# Changing a nanobody against a DUF4258 domain-containing protein

The nanobody covers a surface of a DUF4258 domain-containing protein where a helix lies beside a group of strands. Aromatic and aliphatic side chains are exposed there among many charged ones, mostly basic.

Target sequence: MKIVSFTKHAERMLVERKLRKEVIEDIVAQPEWTETGEGDIWYAFKRLEKRILRVVVKGNNPSTVITVYFDRRLR

Starting nanobody: QVQLVETGGGLVQPGGSLKLSCAASGSVLRIFYSGWYRQAPGKQRELVATMLIGGITDSEDSVKGRFTISRDNAKNTVYLQMNSLKPEDTAVYYCNAVIEARGIDDYWGQGTQVTVSS

Here is the predicted structure of the unmutated complex.
């Protein structure tokens, strides 16, 4: 069982971007690709229509979603 | 206790420039996200520019090419360089950050007024 929580900021970003938590949880569980970040930070990526969603994650099981971001620099 | 303090607001003529600063004080371990928001009278607060941990930045279309977010890691300070200012940029500008200290939480500054008027 994967434990994924969200910061208050991440929850606000989900509302603003009209994204459901379930979509983000699925992306964290099965990303299209990942990148390693600083320390225990990593990024999960998923292509959504014409945009790439970057999910900023702290830790791995349990994971905390710090924020979500449509990365305009990636295609 | 972590605090964000904005400075650099003021009155400026159209076409002018201002540089806002947001300094994080207290026991800061990591800053995951920094953002500048603005709120004009009678309007909703809107995002202006963001910076993620790792240095990735973005600006909203209405200010792209005119506003630049940057950071001085040694000072835990985030800046917003505002060029080619227009009357519609008039607002209170707020700094927001997601910071790891005792835990991970949102922090907001008090806001700084930017007025663009002839």
């Amino acid at each position: 069982m994967k434990i994924v929580s969200f910061t208050k900021h991440a929850e606000r970003m989900l509302v603003e971007r009209k994204l459901r938590k379930e979509v983000i949880e699925d992306i964290v569980a099965q990303p299209e690709w990942t990148e390693t970040g600083e320390g225990d930070i990593w990024y999960a990526f998923k292509r959504l229509e014409k945009r790439i969603l970057r999910v900023v994650v702290k830790g791995n099981n349990p994971s905390t979603v710090i924020t979500v971001y449509f990365d305009r620099r990636l295609r | 206790q972590v605090q964000l303090v904005e400075t650099g607001g003021g009155l400026v003529q159209p076409g002018g420039s201002l540089k806002l600063s947001c300094a994080a004080s207290g026991s800061v371990l990591r800053i995951f996200y920094s953002g500048w928001y603005r709120q004009a009278p009678g309007k909703q607060r809107e995002l202006v520019a963001t910076m993620l941990i790792g240095g990735i930045t973005d600006s909203e279309d209405s200010v792209k090419g005119r506003f630049t977010i940057s950071r001085d890691n040694a000072k835990n300070t985030v800046y917003l360089q505002m060029n080619s200012l227009k009357p519609e940029d008039t607002a209170v500008y707020y700094c927001n950050a997601v910071i790891e200290a005792r835990g991970i939480d949102d922090y907001w500054g008090q806001g700084t007024q930017v007025t663009v008027s002839s």

Numbering is sequential along each chain, not by an antibody scheme. Every binding outcome, like every structure, is a computational prediction, not an experimental measurement.

At the start, binder F32 and I104 rest on target K58 and I66, binder L52 on target V56 and Y69, and binder Y33, V98 and D106 on target H9. Salt bridges join binder R30 to target D40, binder D106 to target R12, and binder D58 and D61 to target R72. Each candidate is made from and compared with the reference, the best design up to that point. All changes are in the binder.

1. I104V makes no appreciable difference to the calculation, so the reference stays. The shorter CDR3 side chain still lies against target K58 but no longer reaches I66, while binder E100 gains a salt bridge to K58. The loss and the gain may offset each other.

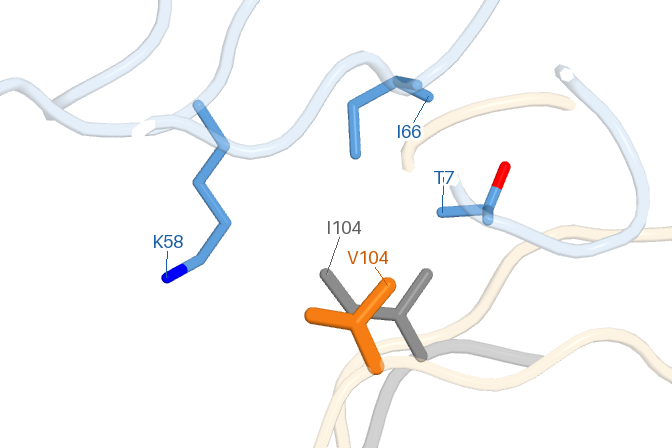
I104V beside target T7, K58 and I66, with the old side chain in gray, the new one in orange and target residues in blue. Throughout, dashed lines are the polar contacts of just the one model drawn; the text goes by what most predictions agree on, which may be fewer bonds.

2. F32L/V98I/E100D is disfavored by the calculation and set aside. In CDR1, leucine keeps the phenylalanine's contacts with target I41 and I66 but gives up K58. In CDR3, I98 adds target I66 to its contact with H9, and D100 only grazes K58, as the glutamate did. No single change can be blamed.

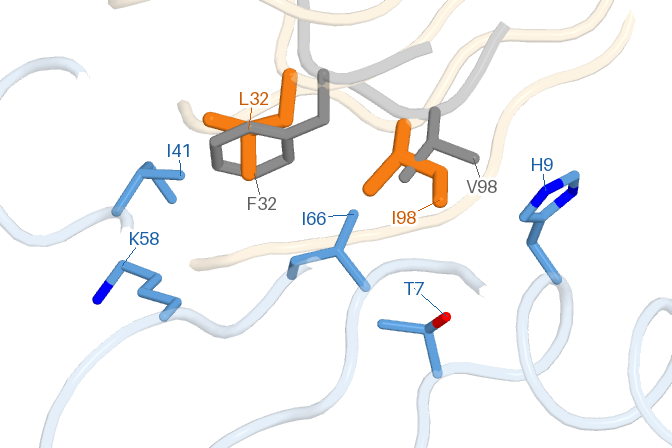
F32L and V98I with target H9, I41, K58 and I66.

3. The calculation favors F32L/L52D/I104V, which becomes the reference. In CDR2, D52 trades leucine's packing on target V56 and Y69 for a hydrogen bond to Y69. Binder L32 touches only target I66, and V104 only K58. Binder E100 now packs and forms a salt bridge with K58, and D106 meets target K8, though binder D61 loses its bridge to R72. Since I104V alone is neutral, the gain probably involves the other changes.

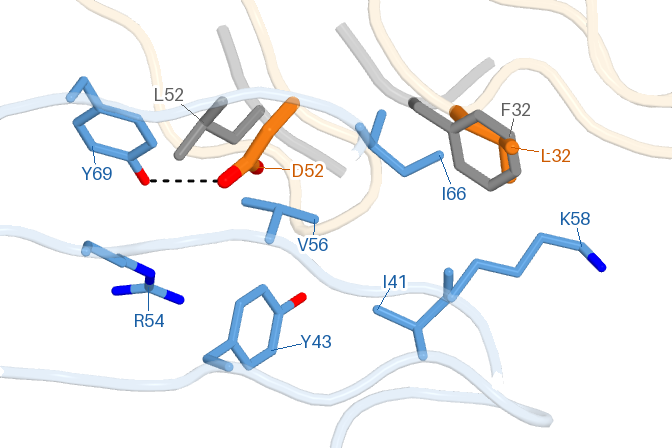
L52D and F32L among target I41, V56, K58, I66 and Y69.

4. I56L/D106W is strongly disfavored and is dropped. In the reference, CDR2 residue I56 lies on target Y69, while D106 touches target K8 and pairs with R12. The candidate has no reliable modelled arrangement, so its contacts are unknown. A bulky, neutral tryptophan plausibly suits this basic helix poorly, but the leucine may also contribute.

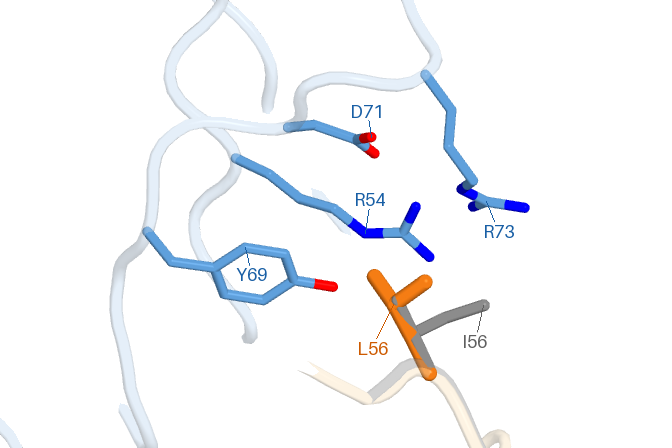
I56L, overlaid on the reference pose, near target R54, Y69 and R73.

5. With V98Y the calculation disfavors the candidate, and valine stays. Valine sits against target H9 and I66, whereas tyrosine touches T7 instead. Binder E100 loses its hold on target K58, and D106 leaves K8. New contacts, including a hydrogen bond from binder Y37 to target R12, do not compensate. The ring seems too large for this site.

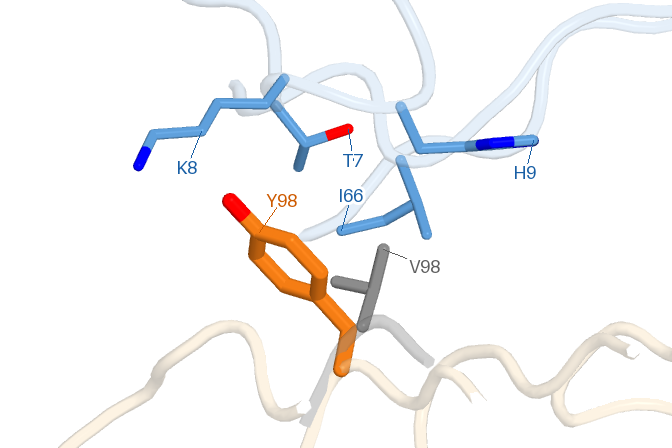
V98Y with target T7, K8, H9 and I66.

6. L32F/G54R is heavily disfavored, leaving the reference in place. Binder L32 had rested on target I66, and G54 in CDR2 had skimmed Y43; no dependable complex emerges for the candidate. Phenylalanine was accommodated in the starting design, so suspicion falls more on the arginine, which brings bulk and positive charge near target R54.

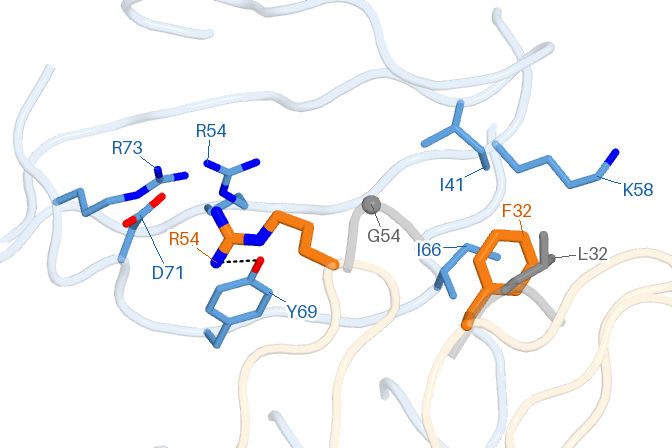
L32F and G54R with target I41, R54, K58, I66 and Y69.

7. Y33F/D58L is favored and takes over as the reference. Without the hydroxyl, the ring at binder position 33 still packs on target H9 and T67. Binder D58 in CDR2 no longer had a stable partner in the previous reference, and leucine here reaches target Y69. Exchanging an idle charge for nonpolar contact is a plausible benefit, though neither change is tested alone.

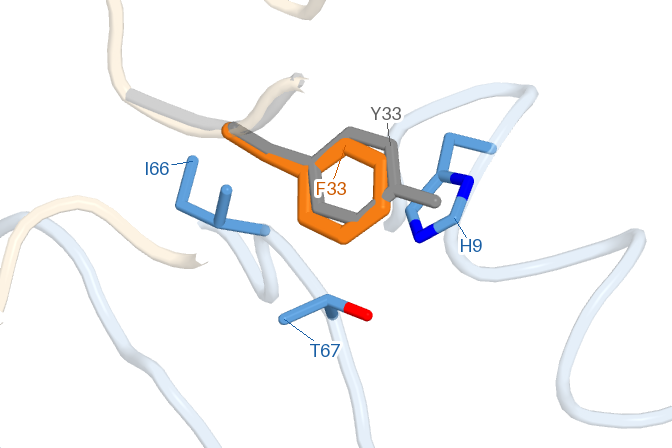
Y33F beside target H9, I66 and T67.

8. The calculation strongly disfavors G54N/L58H, and it is discarded. Asparagine makes a hydrogen bond to target Y43, which glycine hardly touched, but histidine loses leucine's contact with Y69. Binder I56 also comes away from target Y69 and R73, and binder E100 approaches the like charge of target D40. The new hydrogen bond appears to count for less than the lost CDR2 packing.

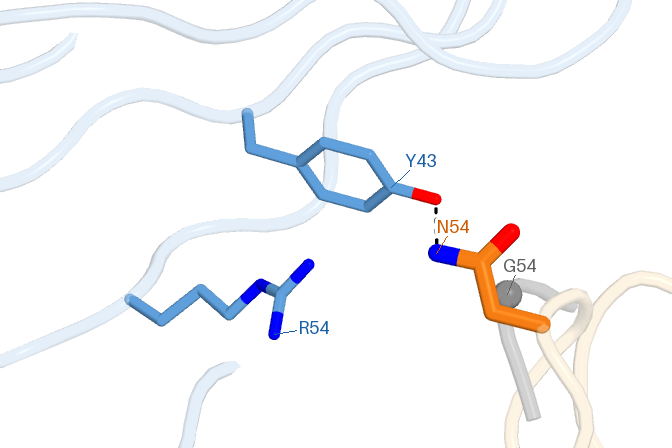
G54N next to target Y43 and R54.

9. D52L/I56T/V98I is also disfavored by a wide margin and is not kept. Leucine packs on target V56 and Y69 but cannot make the aspartate's hydrogen bond. Threonine merely brushes R54 and Y69, where isoleucine lay against Y69 and R73. I98 keeps target H9 and I66 but loses T7, and binder N96 and D106 lose contacts with the helix. The weakened hold around Y69 is a likely contributor.

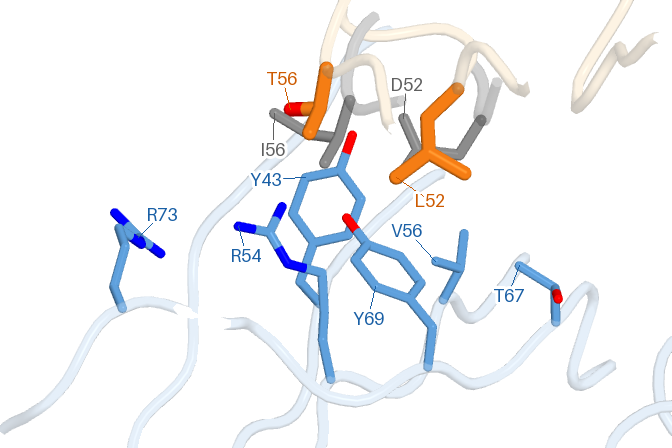
D52L and I56T with target R54, V56, Y69 and R73.

10. I56E/E100Q is disfavored, so the reference stands. Despite the nearby arginines, glutamate at binder position 56 forms no salt bridge and gives up the packing on target Y69 and R73. Glutamine at 100 still lies along target K58 but lacks the charge to pair with it. Either loss could account for the result.

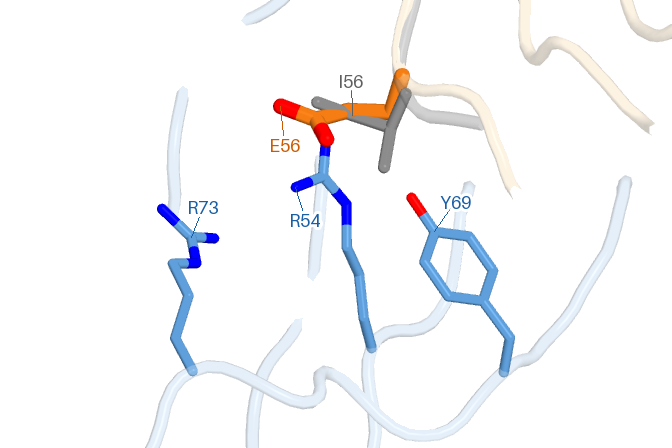
I56E near target R54, Y69 and R73.

11. For L32H/D52N the calculation is strongly unfavorable, and neither change is retained. Histidine replaces a nonpolar partner of target I66, and asparagine removes the charge from the residue that hydrogen-bonds to Y69. Both could be costly, but without a trustworthy model of the complex the contacts cannot tell us.

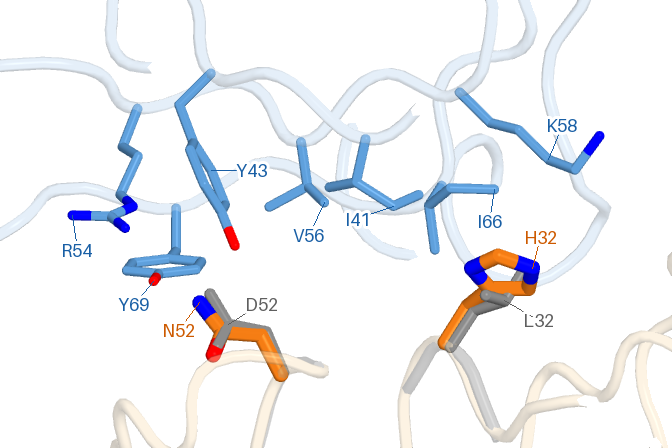
D52N and L32H, overlaid on the reference pose, with target R54, V56, I66 and Y69.

12. L58M leaves the calculated result about the same, and leucine remains. Methionine packs on target Y69 just as leucine does, which suggests that either of these fairly long nonpolar side chains will serve.

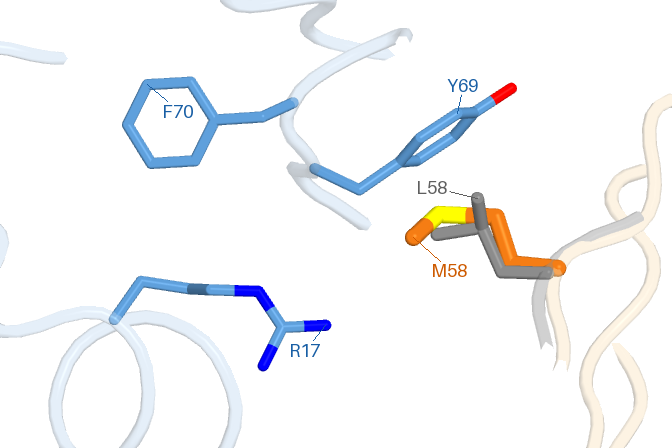
L58M with target R17, Y69 and F70.

13. F33Y/D106R is sharply disfavored and goes no further. Binder F33 had packed on target H9 and T67, and D106 had touched K8 and paired with R12; the candidate cannot be placed with confidence. Tyrosine was tolerated in earlier references, so the likelier cause is an arginine facing an already positive helix.

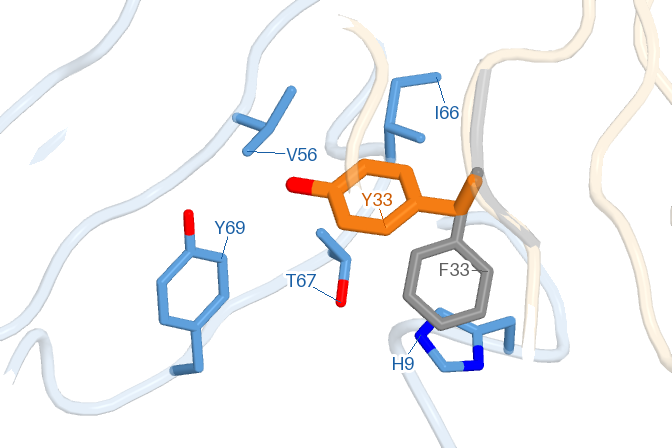
F33Y, overlaid on the reference pose, near target H9, I66 and T67.

14. The calculation disfavors L58D/V98I, and the reference is unchanged. Aspartate finds a salt bridge with target R17 but abandons Y69. Isoleucine keeps target T7 and H9 while losing I66. Along with candidate 7, this hints that nonpolar character serves position 58 better than charge, although the change at 98 clouds the comparison.

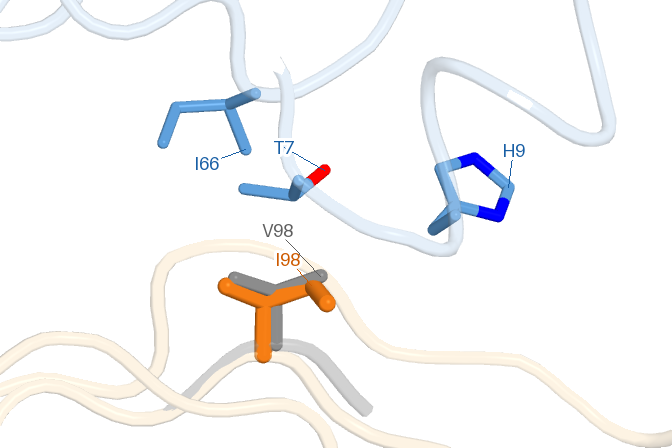
V98I beside target T7, H9 and I66.

15. N96T is favored by the calculation and gives the new reference. This CDR3 position loses its hydrogen bond to target R12, and threonine has no lasting target contact. Binder D106 exchanges its salt bridge with R12 for hydrogen bonds to the backbone of target K8 and H9, while binder V98 leaves H9. The benefit therefore seems indirect, perhaps from seating the carboxylate at the start of the helix, where backbone NH groups are typically free.

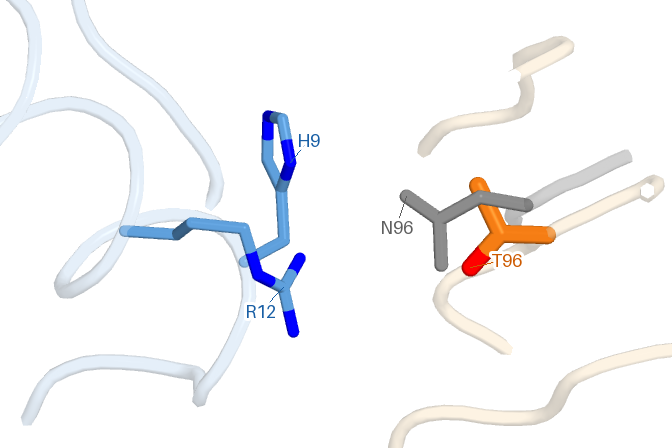
N96T near target H9 and R12.

16. R30K is disfavored, and arginine is kept. In CDR1, the arginine forms a salt bridge with target D40 despite being close to the positive K58. Lysine has the same charge yet loses that bridge and scarcely touches E38, although binder L32 gains contact with K58. Arginine's reach and broad guanidinium group probably matter here.

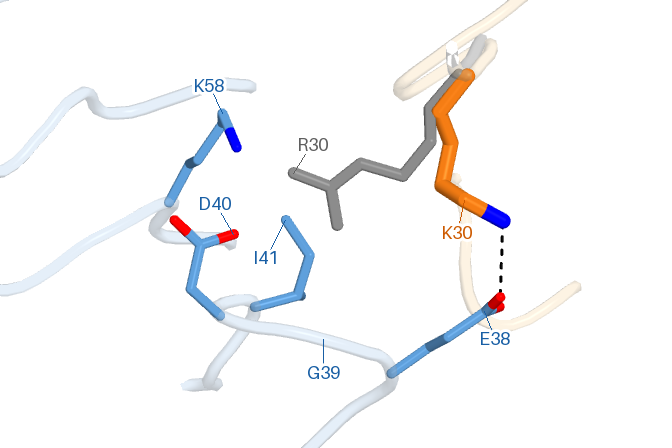
R30K with target E38, D40, I41 and K58.

17. The calculation strongly disfavors D52W, so aspartate stays. Tryptophan spreads over target Y43, R54, V56 and Y69, but the hydrogen bond to Y69 disappears and binder F33 loses target T67. Broader contact apparently cannot replace a small, well-placed polar group.

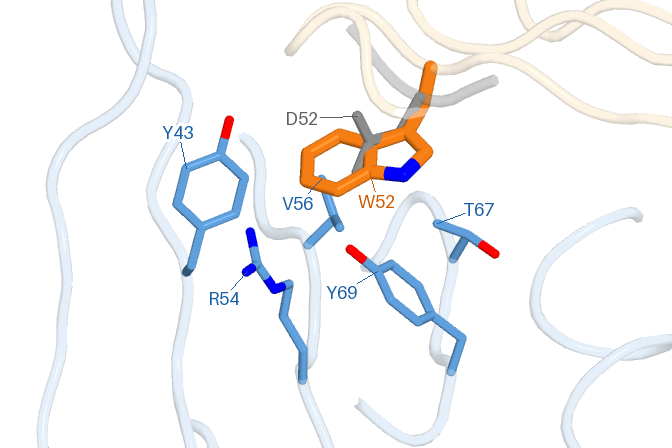
D52W among target Y43, R54, V56 and Y69.

18. D52G/G54S/L58V is disfavored by a large margin and is not adopted. Glycine forfeits the hydrogen bond to target Y69, and valine loses the packing on that ring. Serine, like the glycine it replaces, makes only glancing contact. The result probably reflects CDR2 letting go of Y69, though the changes cannot be separated.

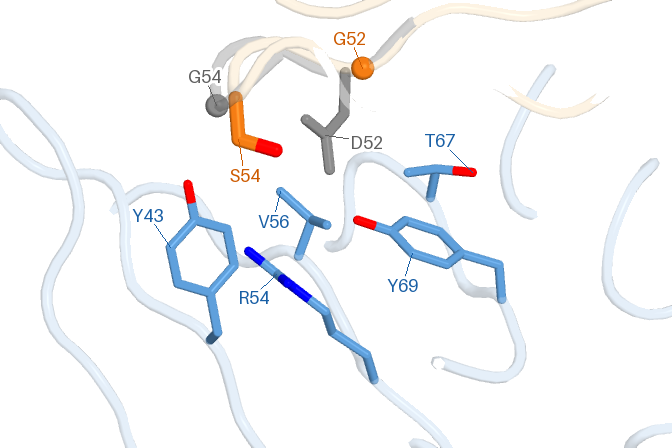
D52G and G54S with target Y43, R54, V56 and Y69.

19. F33N is favored and becomes the reference. Asparagine keeps the contact with target T67 and replaces ring packing on H9 with a hydrogen bond. Binder D52 gains a salt bridge to target R54, and binder V98 returns to H9. A smaller, polar side chain may both suit the histidine and let its neighbors settle.

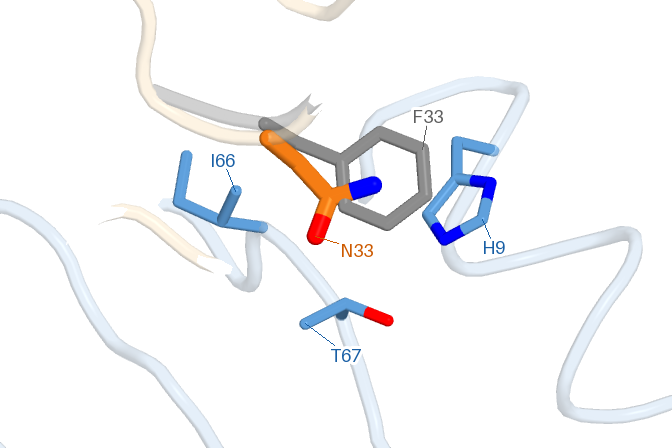
F33N beside target H9, I66 and T67.

Candidate 19 is the best design overall. It carries F32L/Y33N/L52D/D58L/N96T/I104V relative to the start, and the calculation favors it strongly over that design, with a confidently predicted interface.

Final nanobody: QVQLVETGGGLVQPGGSLKLSCAASGSVLRILNSGWYRQAPGKQRELVATMDIGGITLSEDSVKGRFTISRDNAKNTVYLQMNSLKPEDTAVYYCTAVIEARGVDDYWGQGTQVTVSS

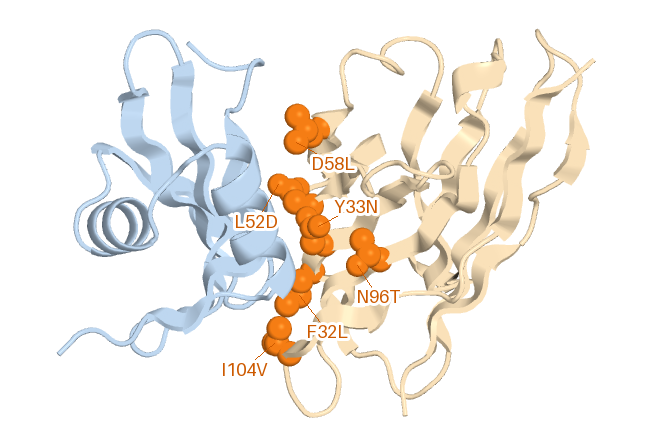
The final complex, with the target in pale blue, the binder in pale orange and side chains that differ from the start as orange spheres.

On the target's strands, the predictions favor a small acid at binder position 52, hydrogen-bonded to target Y69 and paired with R54, and isoleucine at 56 lying on Y69 and R73. Leucine or methionine suits position 58, although its contact with Y69 is not evident in the final model. Modest nonpolar side chains, binder L32 and V98, cover target I66. Binder R30 pairs with target D40, while E100 and V104 meet target K58.

At the helix, the predictions favor asparagine at binder position 33 for target H9, threonine at 96, and aspartate at 106 against the backbone of K8 and H9. Framework residues Y37 and W108 meet target R12.

The clearest things to avoid, each tested alone, are tryptophan at binder position 52, tyrosine at 98 and lysine at 30. Replacing G54, I56 or D106 is also disfavored in every candidate that does so, though always alongside other changes. On this largely basic surface, the predictions favor well-placed polar groups and compact nonpolar packing over added bulk or positive charge.